# Fitting a minibinder to phosphoglycerate mutase

An arginine on a helix of Arthrobacter phosphoglycerate mutase lies against both the first and fourth helices of our 86-residue starting minibinder. Its side chain offers a charged tip for polar partners and a long stem for nonpolar ones. Every structure and binding outcome here comes from computational prediction, not measurement.

The target: MTRHVHADPGARRVIFWRHGRTEWNHAGRFQGQEDIDLDATGREQALRASEVLETRHPAAIISSDLRRAADTAAALAERTGLTVSYDERLRETDAGRWQGLSFAEIDEQFAEDNAAWRGGDPTVRAGGAENRIEVGRRMLAVVTEAVGRIAPAGTLVVVSHGGAIRAALAALMGLPPERWGALAGLSNCHWSEVHEVVDRGDALFSWQLTEHNVGLGSLPAEPIEG

The starting binder: SKNREFIIKLISDLNKNVDEVEKAEDPQEAIEKVVKEQKEKAKDADIDEKLKKEASKLLDKLLENFDAENPQVSFLQVMNQFSGFL

Here is the predicted structure of the unmutated complex.
Amino acid sequence: MTRHVHADPGARRVIFWRHGRTEWNHAGRFQGQEDIDLDATGREQALRASEVLETRHPAAIISSDLRRAADTAAALAERTGLTVSYDERLRETDAGRWQGLSFAEIDEQFAEDNAAWRGGDPTVRAGGAENRIEVGRRMLAVVTEAVGRIAPAGTLVVVSHGGAIRAALAALMGLPPERWGALAGLSNCHWSEVHEVVDRGDALFSWQLTEHNVGLGSLPAEPIEG
Amino acid sequence: SKNREFIIKLISDLNKNVDEVEKAEDPQEAIEKVVKEQKEKAKDADIDEKLKKEASKLLDKLLENFDAENPQVSFLQVMNQFSGFL
């Protein structure tokens, strides 16, 4: 009988769910770890997305402790009866001096760093604080910790932020950091999914990306991060 | 399982160890200490012998491939490989 990767009944799955829209998403301001609330559109997005995500039968929900993520996660927690576990390792990039600035202001005040950041240099520190590699490392640690505590075939939902999710996906797939920019960002309240590779055999990777930037239809595209 | 708990703890330890190595006056000496300590923990752990061998092998690769200019990348790569043993 020929083995299929898709037919592994014990594979655990991770769904990365980006929080709903905020006023700063709408206004084009880099949020980082500023604790900005969902706007009315973002709350509606979370309710609608939670209806679909409930059908994925999550075994656990973990979330960034920032309000925009926590309130997004609450929509799914309400439908499933699950308790959300919060962890600050799931927060967006600490973007230091960029936080609160518009993208135009960042381009004016931090032109060289911003160009390198947008060009995919993973060592550039956003606003002097975190770089993409540091974000990916902390995301990998918290996600694998949570996955290790769910049963075989279980689905983990991780509620987090655009930059953090992008780094987590790239880190789980084992992409070299200089190639992380090849993975596009998620829209607000969209999600991506990775599956573990249970029968490792000669496989060169531990996780596969099976869904990327899935959502309930067109909402205005957001800048990749911030 | 005891295997999964060991891997979770190892990934957590490596995540914390990277900060220690980055701040060390001698990063090469620091990584040698980290790898030695983690190999001893794996040797003494109540886990499968196959897993002990794989953990030791990956920890040796962490040391062998260590880049003192990019310790974050070296640790990330090994943590990713360990995630495949959950």

That arginine is the target's Arg137. Each step below alters the binder and is compared with the running best, initially the starting design. Residues numbered above 86 belong to the target, as does Arg12; the others are the binder's.

1. What comes of changing arginine 4 to histidine and glutamate 5 to alanine? Predicted binding is weaker. Arg4 hydrogen-bonds to the Ile150 backbone, whereas histidine only grazes Arg12 and Gly148. Alanine gives up Glu5's salt bridge with Arg149. Either loss could be responsible.

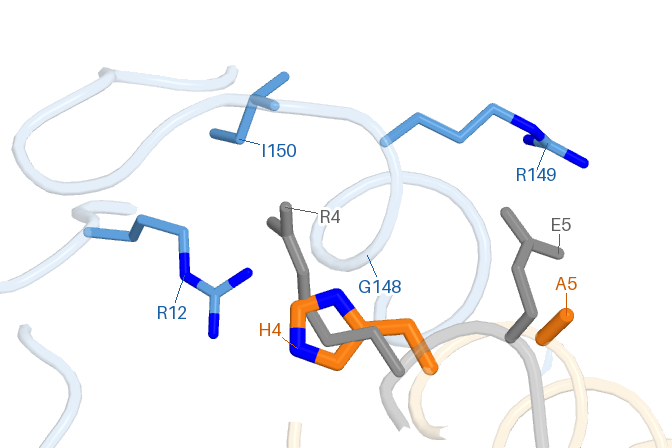
Arginine 4 to histidine and glutamate 5 to alanine near Arg12, Arg149 and Ile150, with old side chains gray, new ones orange and target residues blue. Here and below, any dashes link polar atoms that lie close in one sampled model; some don't hold up in repeat predictions, and the text doesn't count them.

2. How does glutamine 72 to arginine fare? The binder is far less likely to bind, by the model, and has no reliable placement. Gln72 rests against Ile133 and hydrogen-bonds to Arg137, so a positive charge here probably repels that arginine.

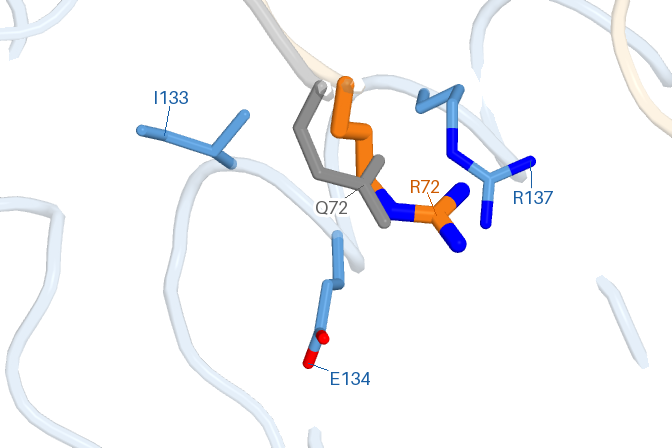
Glutamine 72 to arginine, laid onto the earlier pose, beside Ile133, Glu134 and Arg137.

3. What about arginine 4 to lysine with valine 18 to isoleucine? The predicted effect is negative. Lysine keeps a positive charge near Arg12 but loses the bond to Ile150. Isoleucine leans on Arg137 as valine does. The lost bond is plausibly the cost, though the replacements are not separated.

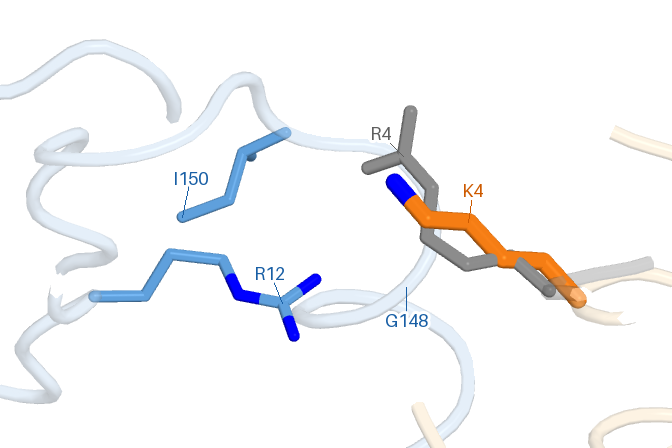
Arginine 4 to lysine near Arg12, Gly148 and Ile150.

4. What does leucine 86 to serine do? It is predicted to diminish binding. This terminal leucine covers Thr144, Val147 and Gly148 while its backbone bonds to Arg12. Small, polar serine makes no lasting contact, and neighboring contacts rearrange, suggesting that leucine anchors this end.

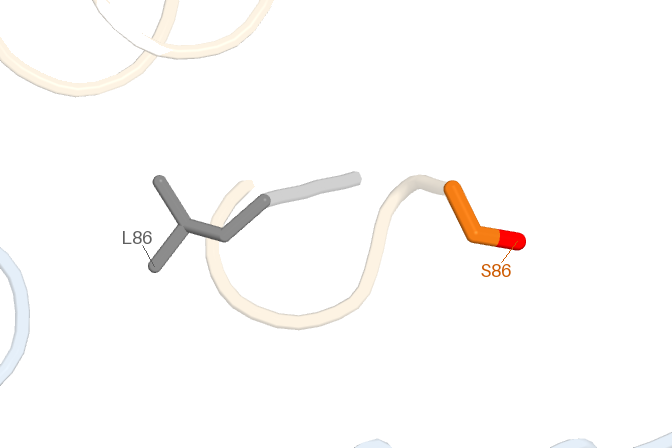
Leucine 86 to serine, with the old binder laid onto the new pose and no target residue close enough to draw.

5. And leucine 86 to tryptophan? Predicted affinity decreases. Of leucine's partners, the large ring keeps only Thr144. Despite new contacts along the fourth helix, nonpolar bulk seems a poor substitute for leucine's shape.

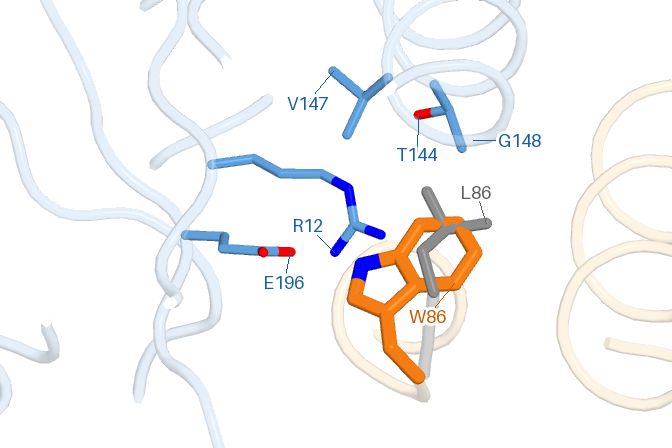
Leucine 86 to tryptophan with Arg12, Thr144, Val147 and Gly148.

6. What follows from leucine 76 to lysine plus methionine 79 to valine? Predicted binding is much weaker, with no dependable pose. Both original residues lie against Arg137, with Leu76 also reaching Trp180 and Met79 reaching Leu140. Added charge, shortened reach or both may disrupt this nonpolar patch.

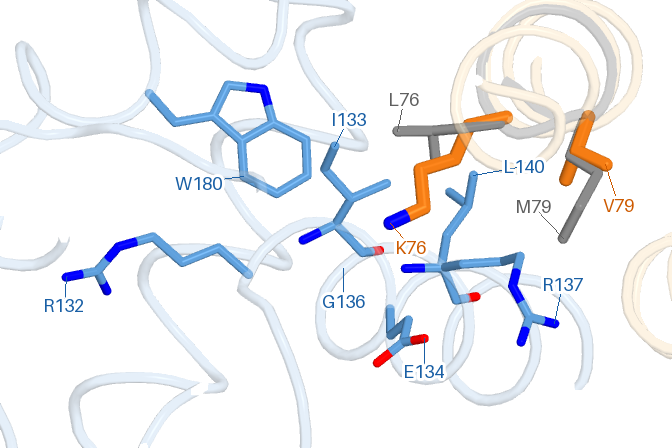
Leucine 76 to lysine and methionine 79 to valine, laid onto the earlier pose, near Arg137, Leu140 and Trp180.

7. Does valine 73 to alanine matter? Predicted binding is about the same. Valine's contact with Pro177 gives way to a faint touch on Ile133, and Gln72 gains contact with Glu134. The proline contact appears dispensable, and the starting design stays.

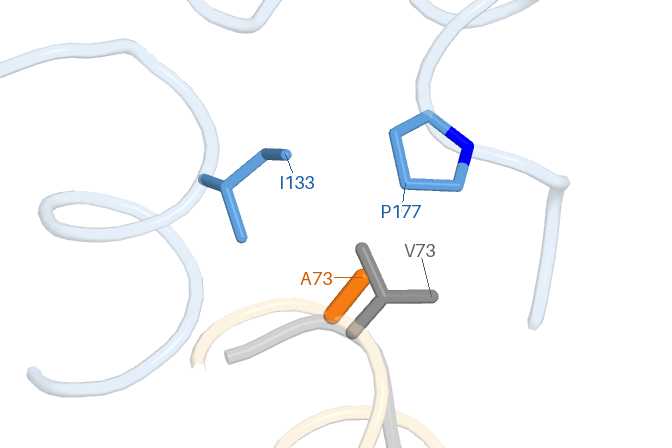
Valine 73 to alanine near Ile133 and Pro177.

8. How do glutamate 5 to leucine and asparagine 15 to glutamine work together? The pair is predicted to diminish binding. Leucine cannot form the Arg149 salt bridge. The longer glutamine still bonds to Arg137, but loses asparagine's backbone hydrogen bond there and its contact with Ala141. Either could explain the drop.

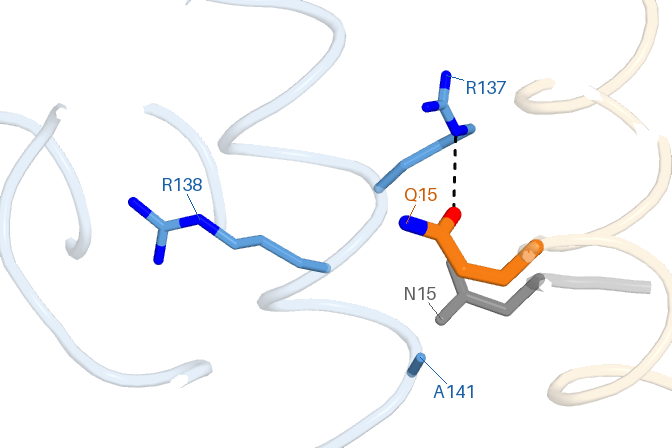
Asparagine 15 to glutamine beside Arg137, Arg138 and Ala141.

9. What happens with leucine 86 to glutamate? The design is less likely to bind, by the model. Glutamate leaves leucine's patch and merely brushes Val198, while Arg4 trades its Ile150 bond for a salt bridge with Glu196. Charge seems ill suited to the surface leucine covers.

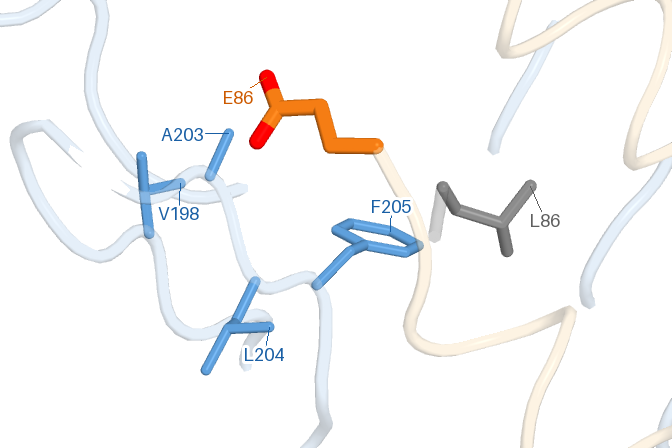
Leucine 86 to glutamate, with the old binder laid onto the new pose, near Val198, Leu204 and Phe205.

10. Where do glutamine 72 to serine and glutamine 77 to tyrosine lead? Predicted affinity increases, and this becomes the running best. Serine keeps the Arg137 hydrogen bond with less packing, and neither residue at 77 holds a steady target contact. Some contacts elsewhere disappear, so the interface does not explain the gain.

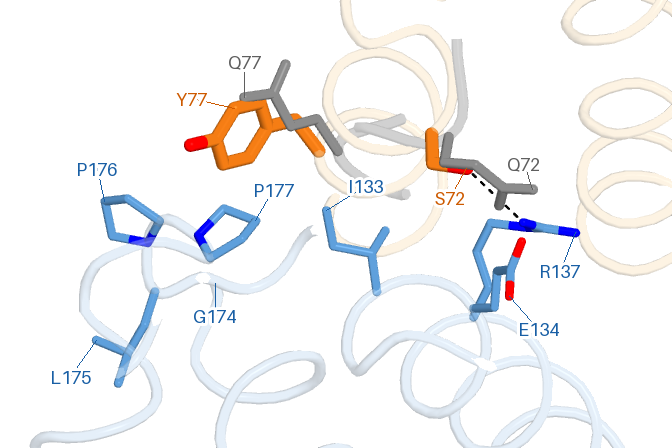
Glutamine 72 to serine and glutamine 77 to tyrosine with Ile133, Arg137 and Pro177.

11. What of serine 72 to threonine with asparagine 80 to serine? The predicted effect is strongly negative, and the binder's position becomes uncertain. Asn80 hydrogen-bonds to the backbone of Ala171 and Leu172, which serine may be too short to reach. Threonine's extra methyl could also disturb the bond to Arg137.

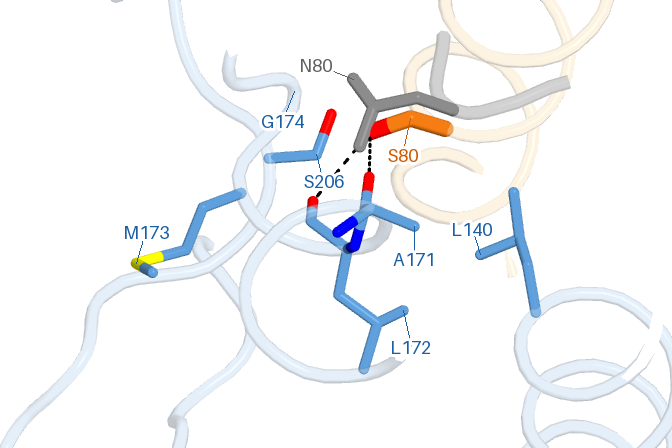
Asparagine 80 to serine near Ala171, Leu172 and Gly174.

12. How does serine 83 to asparagine turn out? Predicted binding is weaker. Asparagine keeps the hydrogen bond to Trp207 and adds one to Thr144, but contacts vanish elsewhere, including Asp19's salt bridge with Arg137. The local gain may come at the expense of the wider fit.

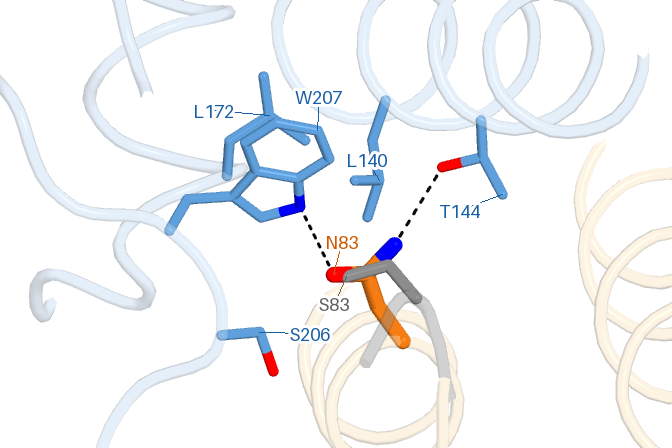
Serine 83 to asparagine beside Thr144 and Trp207.

13. What do serine 72 to glutamine and tyrosine 77 to lysine bring? The predicted effect is roughly neutral, so Ser72 and Tyr77 remain. Glutamine bonds to Arg137 and touches Glu134, while lysine has no steady partner. This variant differs from the start only at 77, hinting that the position matters indirectly.

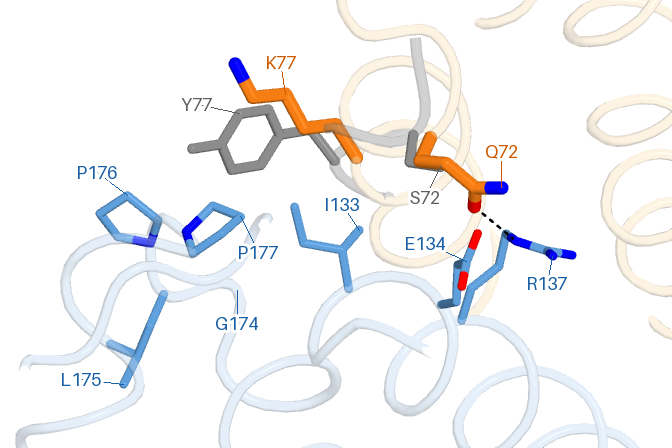
Serine 72 to glutamine and tyrosine 77 to lysine with Glu134, Arg137 and Pro177.

14. What is the effect of isoleucine 11 to valine with valine 18 to alanine? The pair is predicted to boost binding and joins the running best. Both smaller residues keep their partners: Ala141 and Thr144 for Val11, Arg137 for Ala18. Asn15 loses its backbone bond, but Glu22 gains a salt bridge with Arg137, and Ser83 and Leu86 recover contacts. Together, the replacements may let the helices settle better.

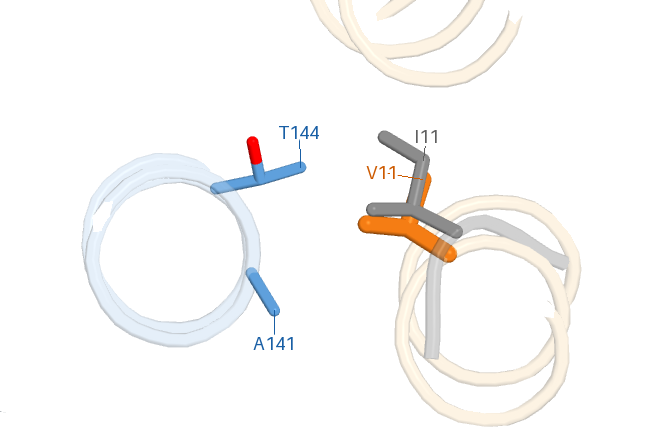
Isoleucine 11 to valine beside Ala141 and Thr144.

15. What does asparagine 15 to aspartate change? Predicted affinity holds about level, and asparagine stays. The hydrogen bond to Arg137 becomes a salt bridge, and the Ala141 contact persists. With Asp19 and Glu22 already nearby, another negative charge may add little.

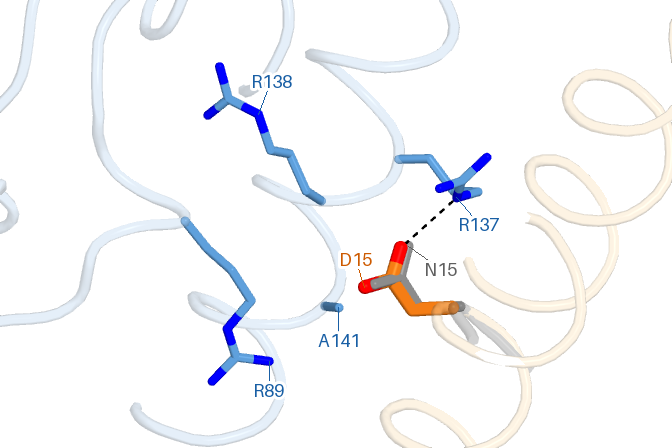
Asparagine 15 to aspartate near Arg137, Arg138 and Ala141.

16. How about serine 83 to histidine? Predicted binding is stronger, and the replacement is kept. Serine touches Thr144 and bonds to Trp207; histidine bonds to both and nestles its ring among them, Leu140 and Leu172. Asparagine has the same hydrogen-bond partners, so the ring's packing probably makes the difference, outweighing lost contacts with Pro177 and Arg12.

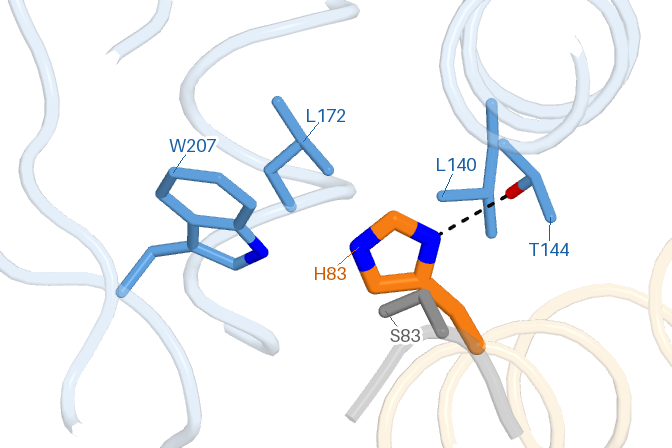
Serine 83 to histidine among Leu140, Thr144, Leu172 and Trp207.

17. What results from methionine 79 to glutamine? Predicted affinity decreases sharply. Methionine lies against Arg137 and Ala141. Glutamine gains a hydrogen bond to the Arg137 backbone but loses Ala141, and that bond probably cannot repay the burial of a polar amide.

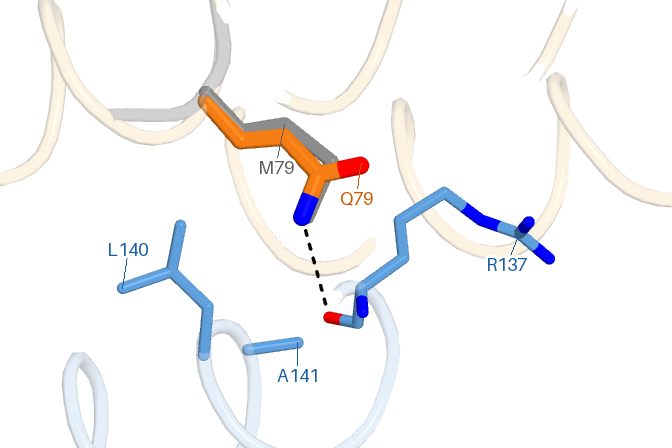
Methionine 79 to glutamine beside Arg137, Leu140 and Ala141.

The best design overall comes from step 16 and carries Val11, Ala18, Ser72, Tyr77 and His83. By the model, it is far more likely to bind than the start, and its interface is predicted with confidence.

The final binder: SKNREFIIKLVSDLNKNADEVEKAEDPQEAIEKVVKEQKEKAKDADIDEKLKKEASKLLDKLLENFDAENPSVSFLYVMNQFHGFL

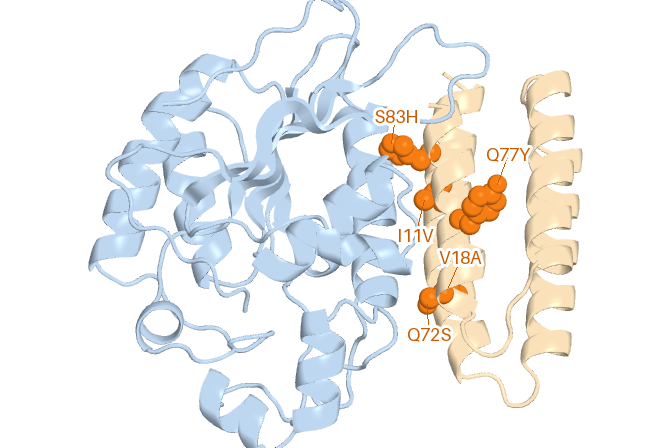
The final complex, with the target pale blue, the binder pale orange and side chains that differ from the start as orange spheres.

The predictions favor surrounding the target's Arg137 with polar or acidic partners: asparagine or aspartate at binder position 15, aspartate at 19, and serine or glutamine at 72. Beside these, they favor nonpolar Leu76 and Met79, histidine at 83 for both packing and hydrogen bonds, and leucine at 86. Tests in pairs support keeping Arg4, Glu5 facing Arg149 and Asn80 facing the target's backbone, with smaller side chains at 11 and 18. Position 73 tolerates alanine. The predictions argue against arginine at 72, a polar amide at 79 or 83, and a small polar, charged or oversized residue at 86.